# Designing a nanobody against a Chytriomycetaceae rhodanese domain-containing protein

Target sequence: MWSSQSAPTLEPEELADWMRDPSKKPNVDYLVVDVRDEDFIGGHISKALNVPSKDFHKDPSSFAAQLAAPKKVVFHCALSQVRGPKAANAYLRDVVAATGSNQQVYVLQGGFTSWQLRYGKDASLTENYDEELWKHNY

Starting nanobody (both chains are numbered sequentially): EVQLVESGGGLVQPGGSLRLSCTASGMDSIYSELGWYRQAPGNQRELAATISDDGDTYYADSVKGRFTISRDKNTVYLQMNSLKPEDTAVYYCHLDIITPRLFEVQYWGQGTQVTVSS

Structure prediction before any mutation:
């Protein structure tokens, strides 16, 4: 029987709704963890924390204190196909399950690549956006 | 031009073993992760295992302890032991890279059938 212990995906629109909801506070109700490595360029989701996947996977538990405060933690990379899910599932097993935390862990569907297409120009949702970078590379 | 060449699928009885291989060629990357996804009939494609170019591995809970992924440069292997009927699926080689232009790009193999049946 297959295990069902993996982080569910979260649609970009739903995350945007959380960020626009005045009753929800960053690093209290939610935190976005961007695990891009050298490809952490061209902008990022507002108030996201960059934890490069290479660093995260060496010891996921070492990030427990830094990521412990929010009720919901949302992991992503550029495409959310490999690094994002890998980081989210490691956190779920090595931190949330290991400590009995009530945190909910998600993977942002489509990563930053999908996010910037819809929300890149929205300064309340995206910081340091480089539209020219994305126009020339996709 | 990136090419993925897979092999090793087949029919095996429950409890048996198979070894998949996949060779990636033609890529220009600063980071690469090779791996295997699988898709059973009527289901979504799911990640089974990956290995990065520096040797970090990941396994889905459903295969952990039974499957072993390994890598020699651009060739990835999946040793599948203690196979169960639930492992029956098409297994796809998957390549995820960061290019020198700092973009993430992914490629898929054509798939190889694994059937576990008594």
């Amino acid at each position: 029987m297959w295990s069902s212990q993996s982080a569910p995906t979260l649609e970009p629109e739903e995350l945007a709704d959380w960020m626009r909801d005045p009753s929800k506070k960053p690093n209290v109700d939610y935190l976005v963890v961007d695990v891009r490595d050298e490809d952490f360029i061209g902008g990022h989701i507002s108030k996201a924390l960059n934890v490069p996947s290479k660093d995260f996977h060496k010891d996921p538990s070492s990030f427990a204190a830094q990521l412990a405060a929010p009720k919901k933690v949302v992991f992503h990379c550029a495409l959310s196909q490999v690094r994002g899910p890998k980081a989210a599932n490691a956190y779920l097993r090595d931190v949330v399950a290991a400590t009995g935390s009530n945190q909910q862990v998600y993977v942002l569907q489509g990563g930053f690549t999908s996010w910037q297409l819809r929300y890149g120009k929205d300064a309340s949702l995206t910081e340091n956006y480089d539209e020219e970078l994305w126009k020339h590379n996709y | 031009e990136v090419q993925l060449v897979e092999s090793g699928g087949g029919l095996v009885q429950p409890g048996g073993s198979l070894r998949l291989s996949c060779t990636a060629s033609g890529m220009d990357s600063i980071y690469s992760e090779l791996g295997w996804y699988r898709q059973a009939p009527g289901n979504q494609r799911e990640l089974a295992a990956t290995i990065s170019d520096d040797g970090d591995t990941y396994y889905a809970d459903s295969v952990k302890g039974r499957f072993t992924i390994s890598r020699d440069k651009n060739t990835v292997y999946l040793q599948m032991n203690s196979l169960k009927p639930e492992d029956t699926a098409v297994y796809y080689c998957h390549l995820d890279i960061i290019t020198p232009r700092l973009f993430e790009v992914q490629y898929w193999g054509q798939g190889t059938q694994v059937t576990v049946s008594s």

All structures and binding effects here are predicted by computer; none is a laboratory measurement.

## Trial 1: Y31R

Q: What do you predict Y31R, in CDR1, does to target engagement?

A: Probably stronger engagement, so this becomes the baseline, the best design so far. The binder's Tyr31 rests against the target's Lys54, whereas Arg31 forms a salt bridge with the target's Asp37. That pairing may outweigh repulsion from the target's nearby Arg83.

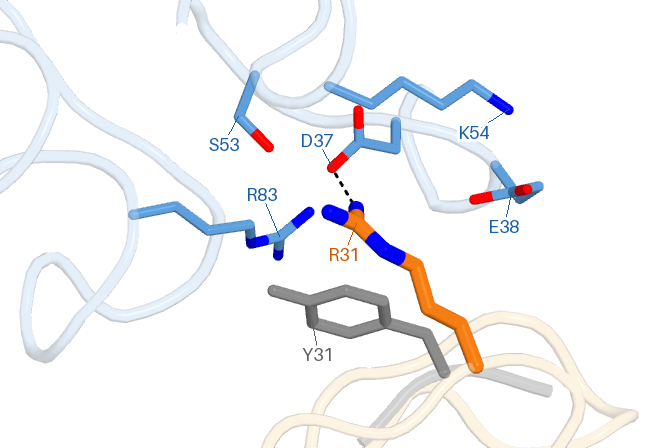
Y31R near target Asp37, Lys54 and Arg83, with the old side chain gray, the new one orange and target residues blue. Here and below, any dashes link polar atoms that lie close in one sampled model; the text counts only contacts that most of the models share.

## Trial 2: H94K

Q: Would H94K, in CDR3, strengthen the binder's grip?

A: No, the predicted grip weakens, and His94 stays. Histidine only grazes the target's Val82, and lysine merely brushes Gln81 and Val82, adding a charge with no partner. The binder's Arg31 also ends up near the target's like-charged Lys54.

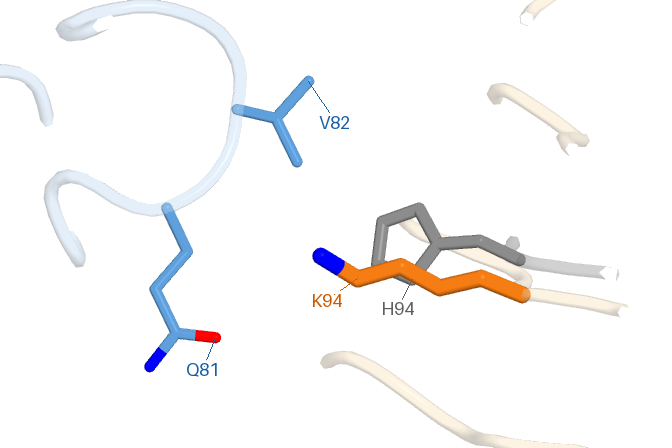
H94K beside target Gln81 and Val82.

## Trial 3: L102G

Q: With L102G in CDR3, would the complex be more or less stable?

A: Less stable, by prediction, so Leu102 remains. Leucine lies against the target's loop residues Glu38 and Ile41, which glycine hardly reaches. Lost nonpolar contact and a floppier backbone are plausible costs.

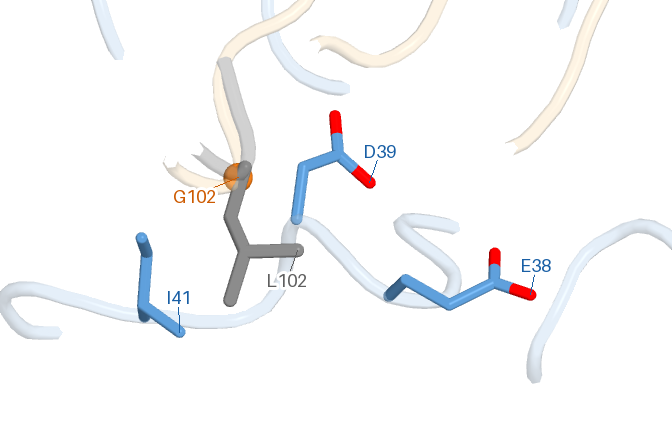
L102G beside target Glu38, Asp39 and Ile41.

## Trial 4: I98A

Q: Would you expect I98A, in CDR3, to help engagement?

A: No, it should hinder engagement severely, and the baseline stands. Ile98 sits against the target's Asp39. With alanine, the binder has no reliable modelled placement, suggesting that isoleucine's shape matters more than its modest contact implies.

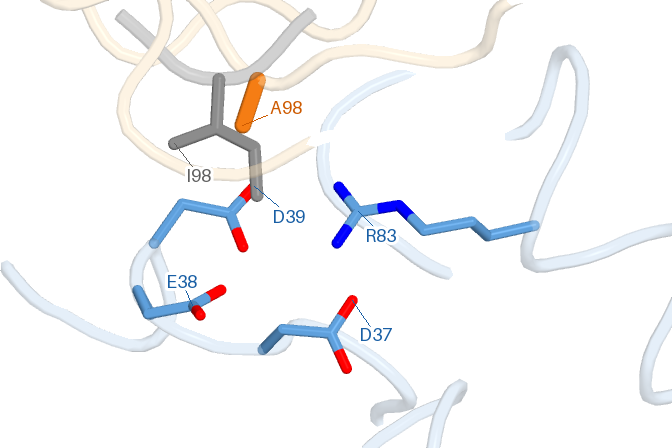
I98A near target Asp37, Asp39 and Arg83.

## Trial 5: R31Y and L102V

Q: Is R31Y in CDR1 with L102V in CDR3 a help, a hindrance or neither?

A: A large predicted hindrance, and neither swap is kept. The pair removes Arg31's salt bridge to the target's Asp37 and shortens the side chain that meets its Glu38 and Ile41. No dependable binding arrangement emerges. Tyr31 is already known to score below arginine, but valine's share is unclear.

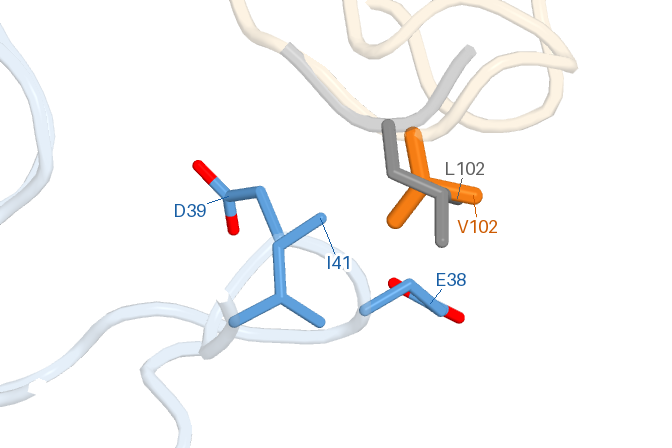
L102V near target Glu38, Asp39 and Ile41.

## Trial 6: D96K

Q: What do you predict for engagement after D96K, in CDR3?

A: Probably much weaker engagement, so the swap is dropped. Asp96 touches the target's Val82, while the lysine variant cannot be placed with confidence. A long, positive side chain may be unwelcome beside that nonpolar valine and the neighbouring Arg83.

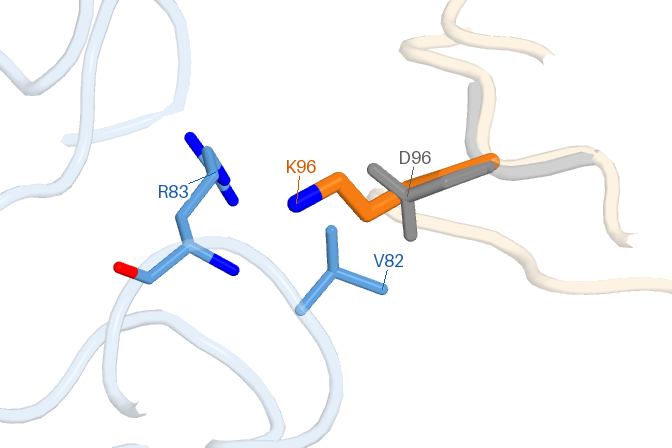
D96K laid onto the earlier design's pose, near target Val82 and Arg83.

## Trial 7: I98R

Q: Would I98R tighten the grip on the target?

A: No, it loosens the predicted grip, and Ile98 stays. Arg98 keeps contact with the target's Asp39 and bridges to Asp37, but presses against the positive Arg83. The binder's Arg31 switches from Asp37 to Glu38, and its Asp54 pairs with the target's Lys54. These new salt bridges apparently cannot make up for isoleucine's fit.

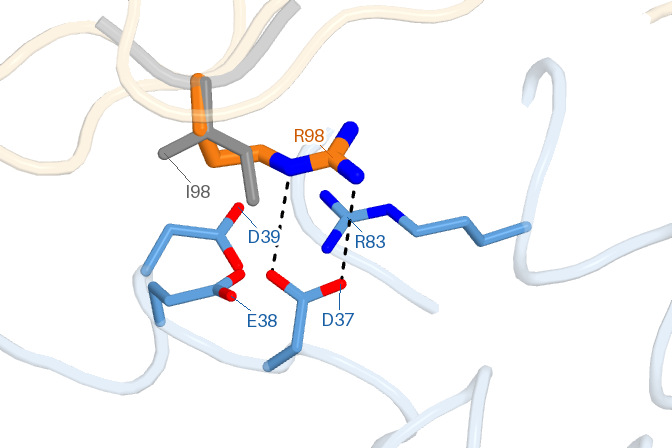
I98R among target Asp37, Glu38, Asp39 and Arg83.

## Trial 8: E104R

Q: If E104R went into CDR3, would the complex gain or lose stability?

A: It is predicted to be far less stable, so Glu104 is retained. Glutamate forms a salt bridge with the target's Arg83, nestles against Ala78 and Leu79, and makes a backbone hydrogen bond to Tyr138. With arginine, the binder's position becomes uncertain, probably because attraction to Arg83 turns into repulsion.

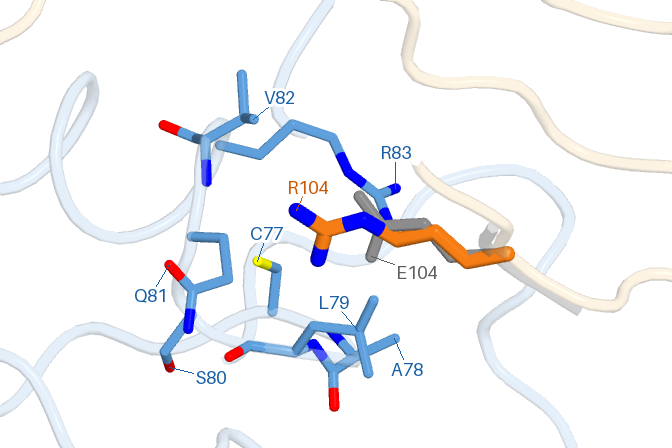
E104R laid onto the earlier design's pose, near target Ala78, Leu79 and Arg83.

## Trial 9: Y58F and L102S

Q: Would you expect Y58F in CDR2 with L102S in CDR3 to help?

A: No, they should hinder engagement greatly, and both are discarded. Phe58 leans on the target's Lys86 as tyrosine does. Ser102 keeps Ile41 but loses Glu38, and contacts shift elsewhere, with the binder's Glu104 leaving the target's Leu79. The glycine result makes position 102 a suspect, though neither swap is tested alone.

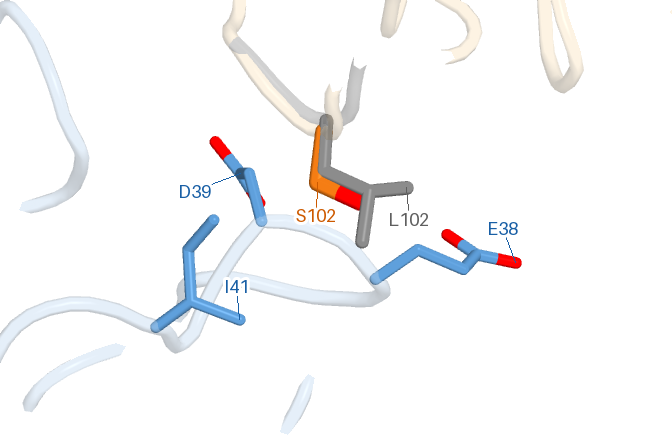
L102S beside target Glu38, Asp39 and Ile41.

## Trial 10: Q106W

Q: What is your verdict on Q106W, in CDR3: help, hindrance or neither?

A: A major hindrance in the prediction, so Gln106 stays. Glutamine lies along the target's Leu79 and Gln81. Tryptophan keeps those contacts and adds Val82, so the contacts do not explain the drop.

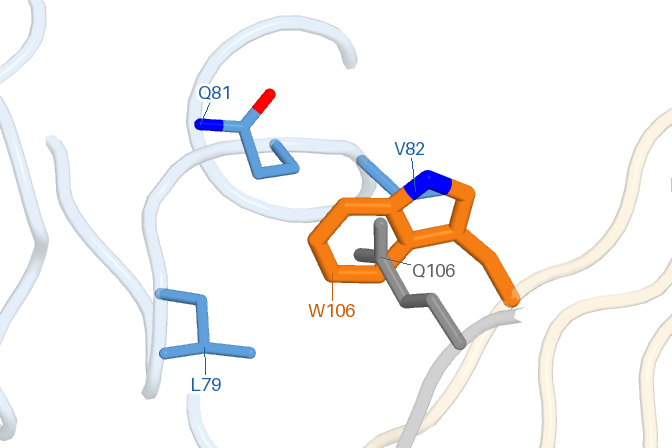
Q106W beside target Leu79, Gln81 and Val82.

## Trial 11: E33L

Q: Can you predict the consequence of E33L, in CDR1?

A: Probably weaker engagement, leaving the baseline unchanged. Glu33 forms a salt bridge with Lys86, on a target helix, whereas leucine only skims Val82. The binder's Thr50 also loses its hydrogen bond to Lys86, so glutamate may hold that lysine in place for both.

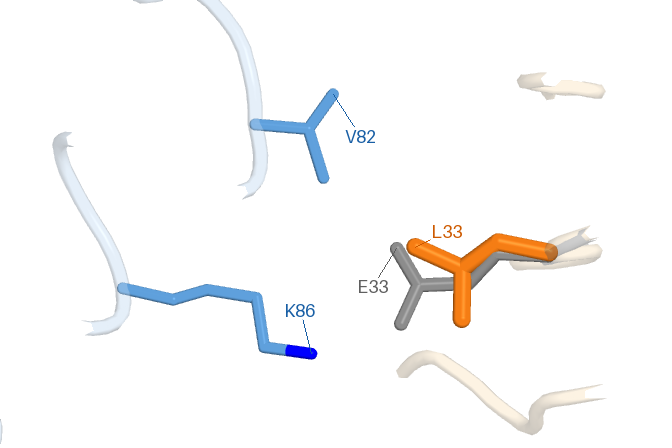
E33L near target Val82 and Lys86.

## Trial 12: I98F

Q: Would I98F strengthen the binder's hold?

A: No, the predicted hold is much weaker, and the swap is rejected. Isoleucine's contact with the target's Asp39 gives way to a complex that cannot be modelled reliably. Both side chains are hydrophobic, so a flat ring is perhaps simply a poor shape here.

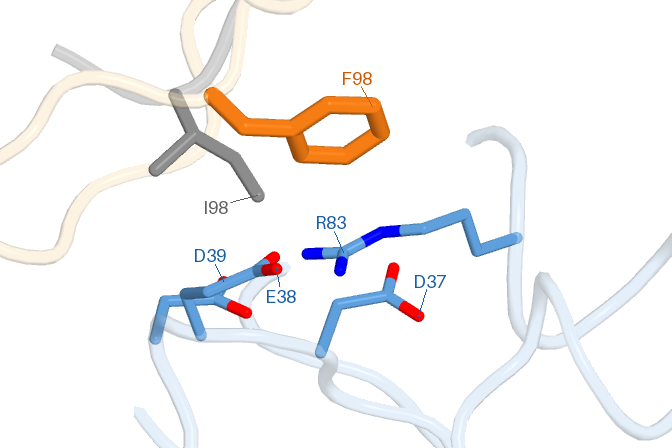
I98F near target Asp37, Asp39 and Arg83.

## Trial 13: D56N and Y58N

Q: With D56N and Y58N in CDR2, would the complex be more or less stable?

A: About equally stable, by prediction, and the baseline stays. Asp56 has no steady partner, while Asn56 hydrogen-bonds to the target's Lys86. Asn58 touches that lysine as tyrosine does. The binder loses its hydrogen bonds from Thr50 to Lys86 and from Arg101 to the target's Asn137, so gains and losses may cancel.

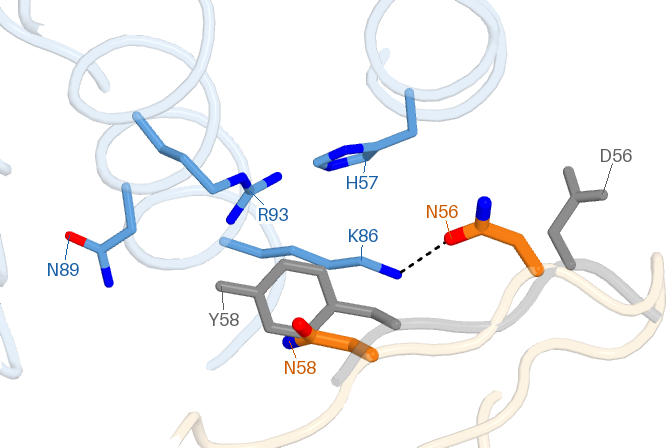
Y58N and D56N near target His57, Lys86 and Asn89.

## Trial 14: D56Y and D96L

Q: Would you expect D56Y in CDR2 with D96L in CDR3 to help engagement?

A: Yes, they should help, and both enter the baseline. Unlike aspartate, Tyr56 reaches the target's His57, resting on it and hydrogen-bonding to its backbone. Leu96 keeps the contact with the target's Val82, a more natural partner for leucine than for a charged group. The binder's Arg31 also moves from Asp37 to Glu38, close to the target's Lys54. This trial alone cannot divide the credit.

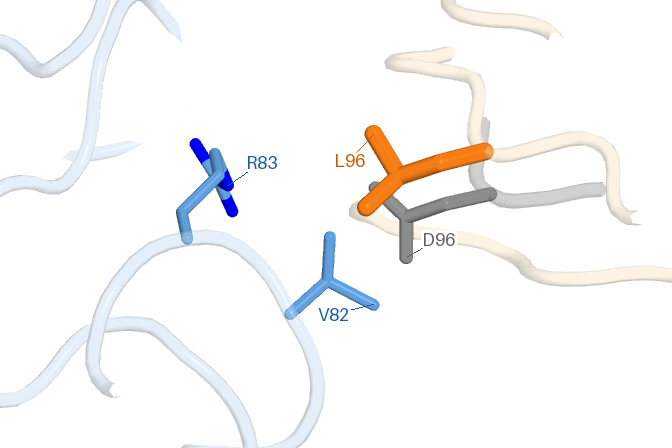
D96L beside target Val82 and Arg83.

## Trial 15: I98W

Q: Is I98W a help, a hindrance or neither for binding?

A: A large predicted hindrance, so Ile98 remains. Tryptophan trades the target's Asp39 for contacts with Asp37 and Arg83, including a hydrogen bond to Asp37. Meanwhile the binder's Ile30 and Leu102 lose the target's Glu38, and its Arg101 loses Asn137. The bulky ring seems to push its neighbours out of place.

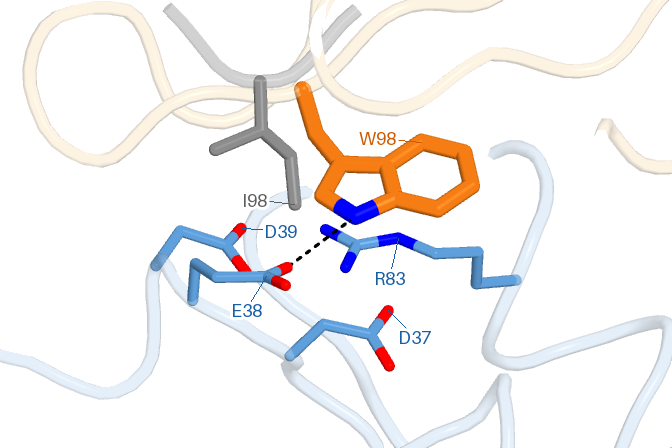
I98W among target Asp37, Glu38, Asp39 and Arg83.

## Trial 16: R31S

Q: What do you predict R31S does to engagement?

A: Probably stronger engagement, and Ser31 joins the baseline. Arg31 bridges to the target's Glu38 but lies against the like-charged Lys54. Serine keeps Glu38 through a hydrogen bond, and shedding the repulsion plausibly explains the gain. The binder's Tyr58 also picks up the target's His57.

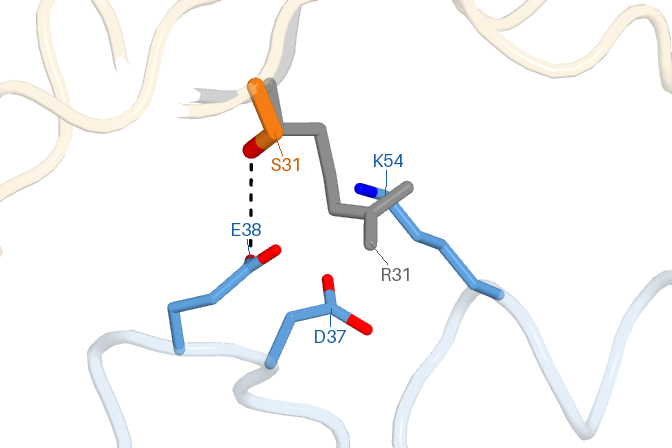
R31S near target Asp37, Glu38 and Lys54.

## Trial 17: Y56D

Q: Would Y56D strengthen the grip?

A: No, predicted binding stays roughly where it is, and Tyr56 is kept. In this baseline, tyrosine rests on the target's Lys58; aspartate does too, adding a salt bridge. Since undoing D56Y makes little difference, D96L is the likelier source of the gain in trial 14.

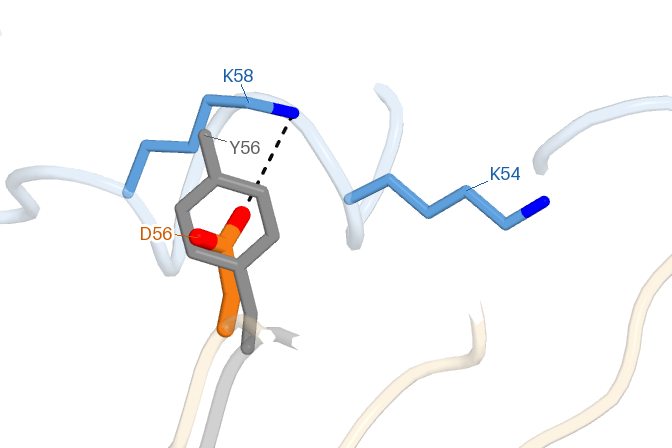
Y56D near target Lys54 and Lys58.

## Trial 18: S31R and Q106L

Q: If S31R and Q106L went in together, would the complex be more or less stable?

A: Much less stable, by prediction, so neither is kept. Arg31 bridges to the target's Asp37 and Glu38 but approaches its Arg83. Leu106 touches the target's Gln81 and Val82, giving up glutamine's hydrogen bond to Gln81. Backbone hydrogen bonds appear elsewhere, while the binder's Tyr56 and Tyr58 lose the target's Lys58 and His57, respectively. Either swap could contribute.

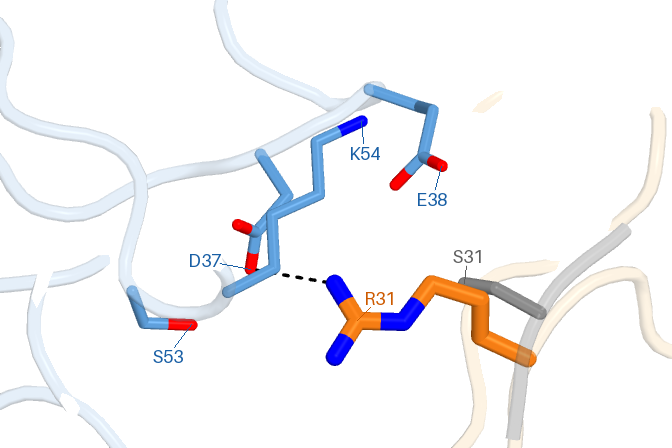
S31R near target Asp37, Glu38 and Lys54.

## The resulting design

The best design comes from trial 16 and differs from the start by Y31S, D56Y and D96L. It is predicted to bind far better than the start, with a confidently modelled interface.

Final sequence: EVQLVESGGGLVQPGGSLRLSCTASGMDSISSELGWYRQAPGNQRELAATISDDGYTYYADSVKGRFTISRDKNTVYLQMNSLKPEDTAVYYCHLLIITPRLFEVQYWGQGTQVTVSS

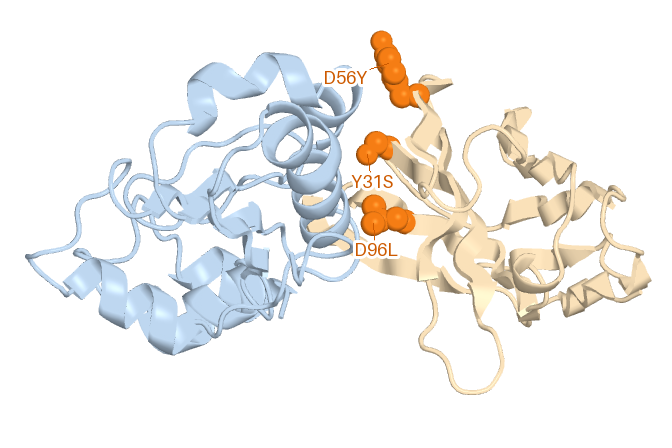
The whole final complex, with the target pale blue, the binder pale orange and side chains that differ from the start as orange spheres.

## What this target wants from a binder

The predictions favor acidic side chains facing the target's basic helix residues: Glu104 for Arg83 and Glu33 for Lys86. Framework Asp61 pairs similarly with Arg93, though it is untested.

They also favor aliphatic side chains in CDR3: Ile98 against the target's Asp39, Leu102 against Glu38 and Ile41, and probably Leu96 against Val82. Position 98 is especially particular, since smaller, charged and aromatic replacements all fare worse.

Polar side chains are preferred at position 31, where a small serine bonds to the target's Glu38, and at 106, where glutamine bonds to Gln81. Position 56 accepts tyrosine or aspartate.

The predictions argue against positive charge at 94, 96, 98 and 104, against shrinking Leu102, and against bulky rings at 98 or 106. Because this target's acidic and basic residues lie close together, a new salt bridge can bring repulsion with it, so check the neighbours of any charge you add.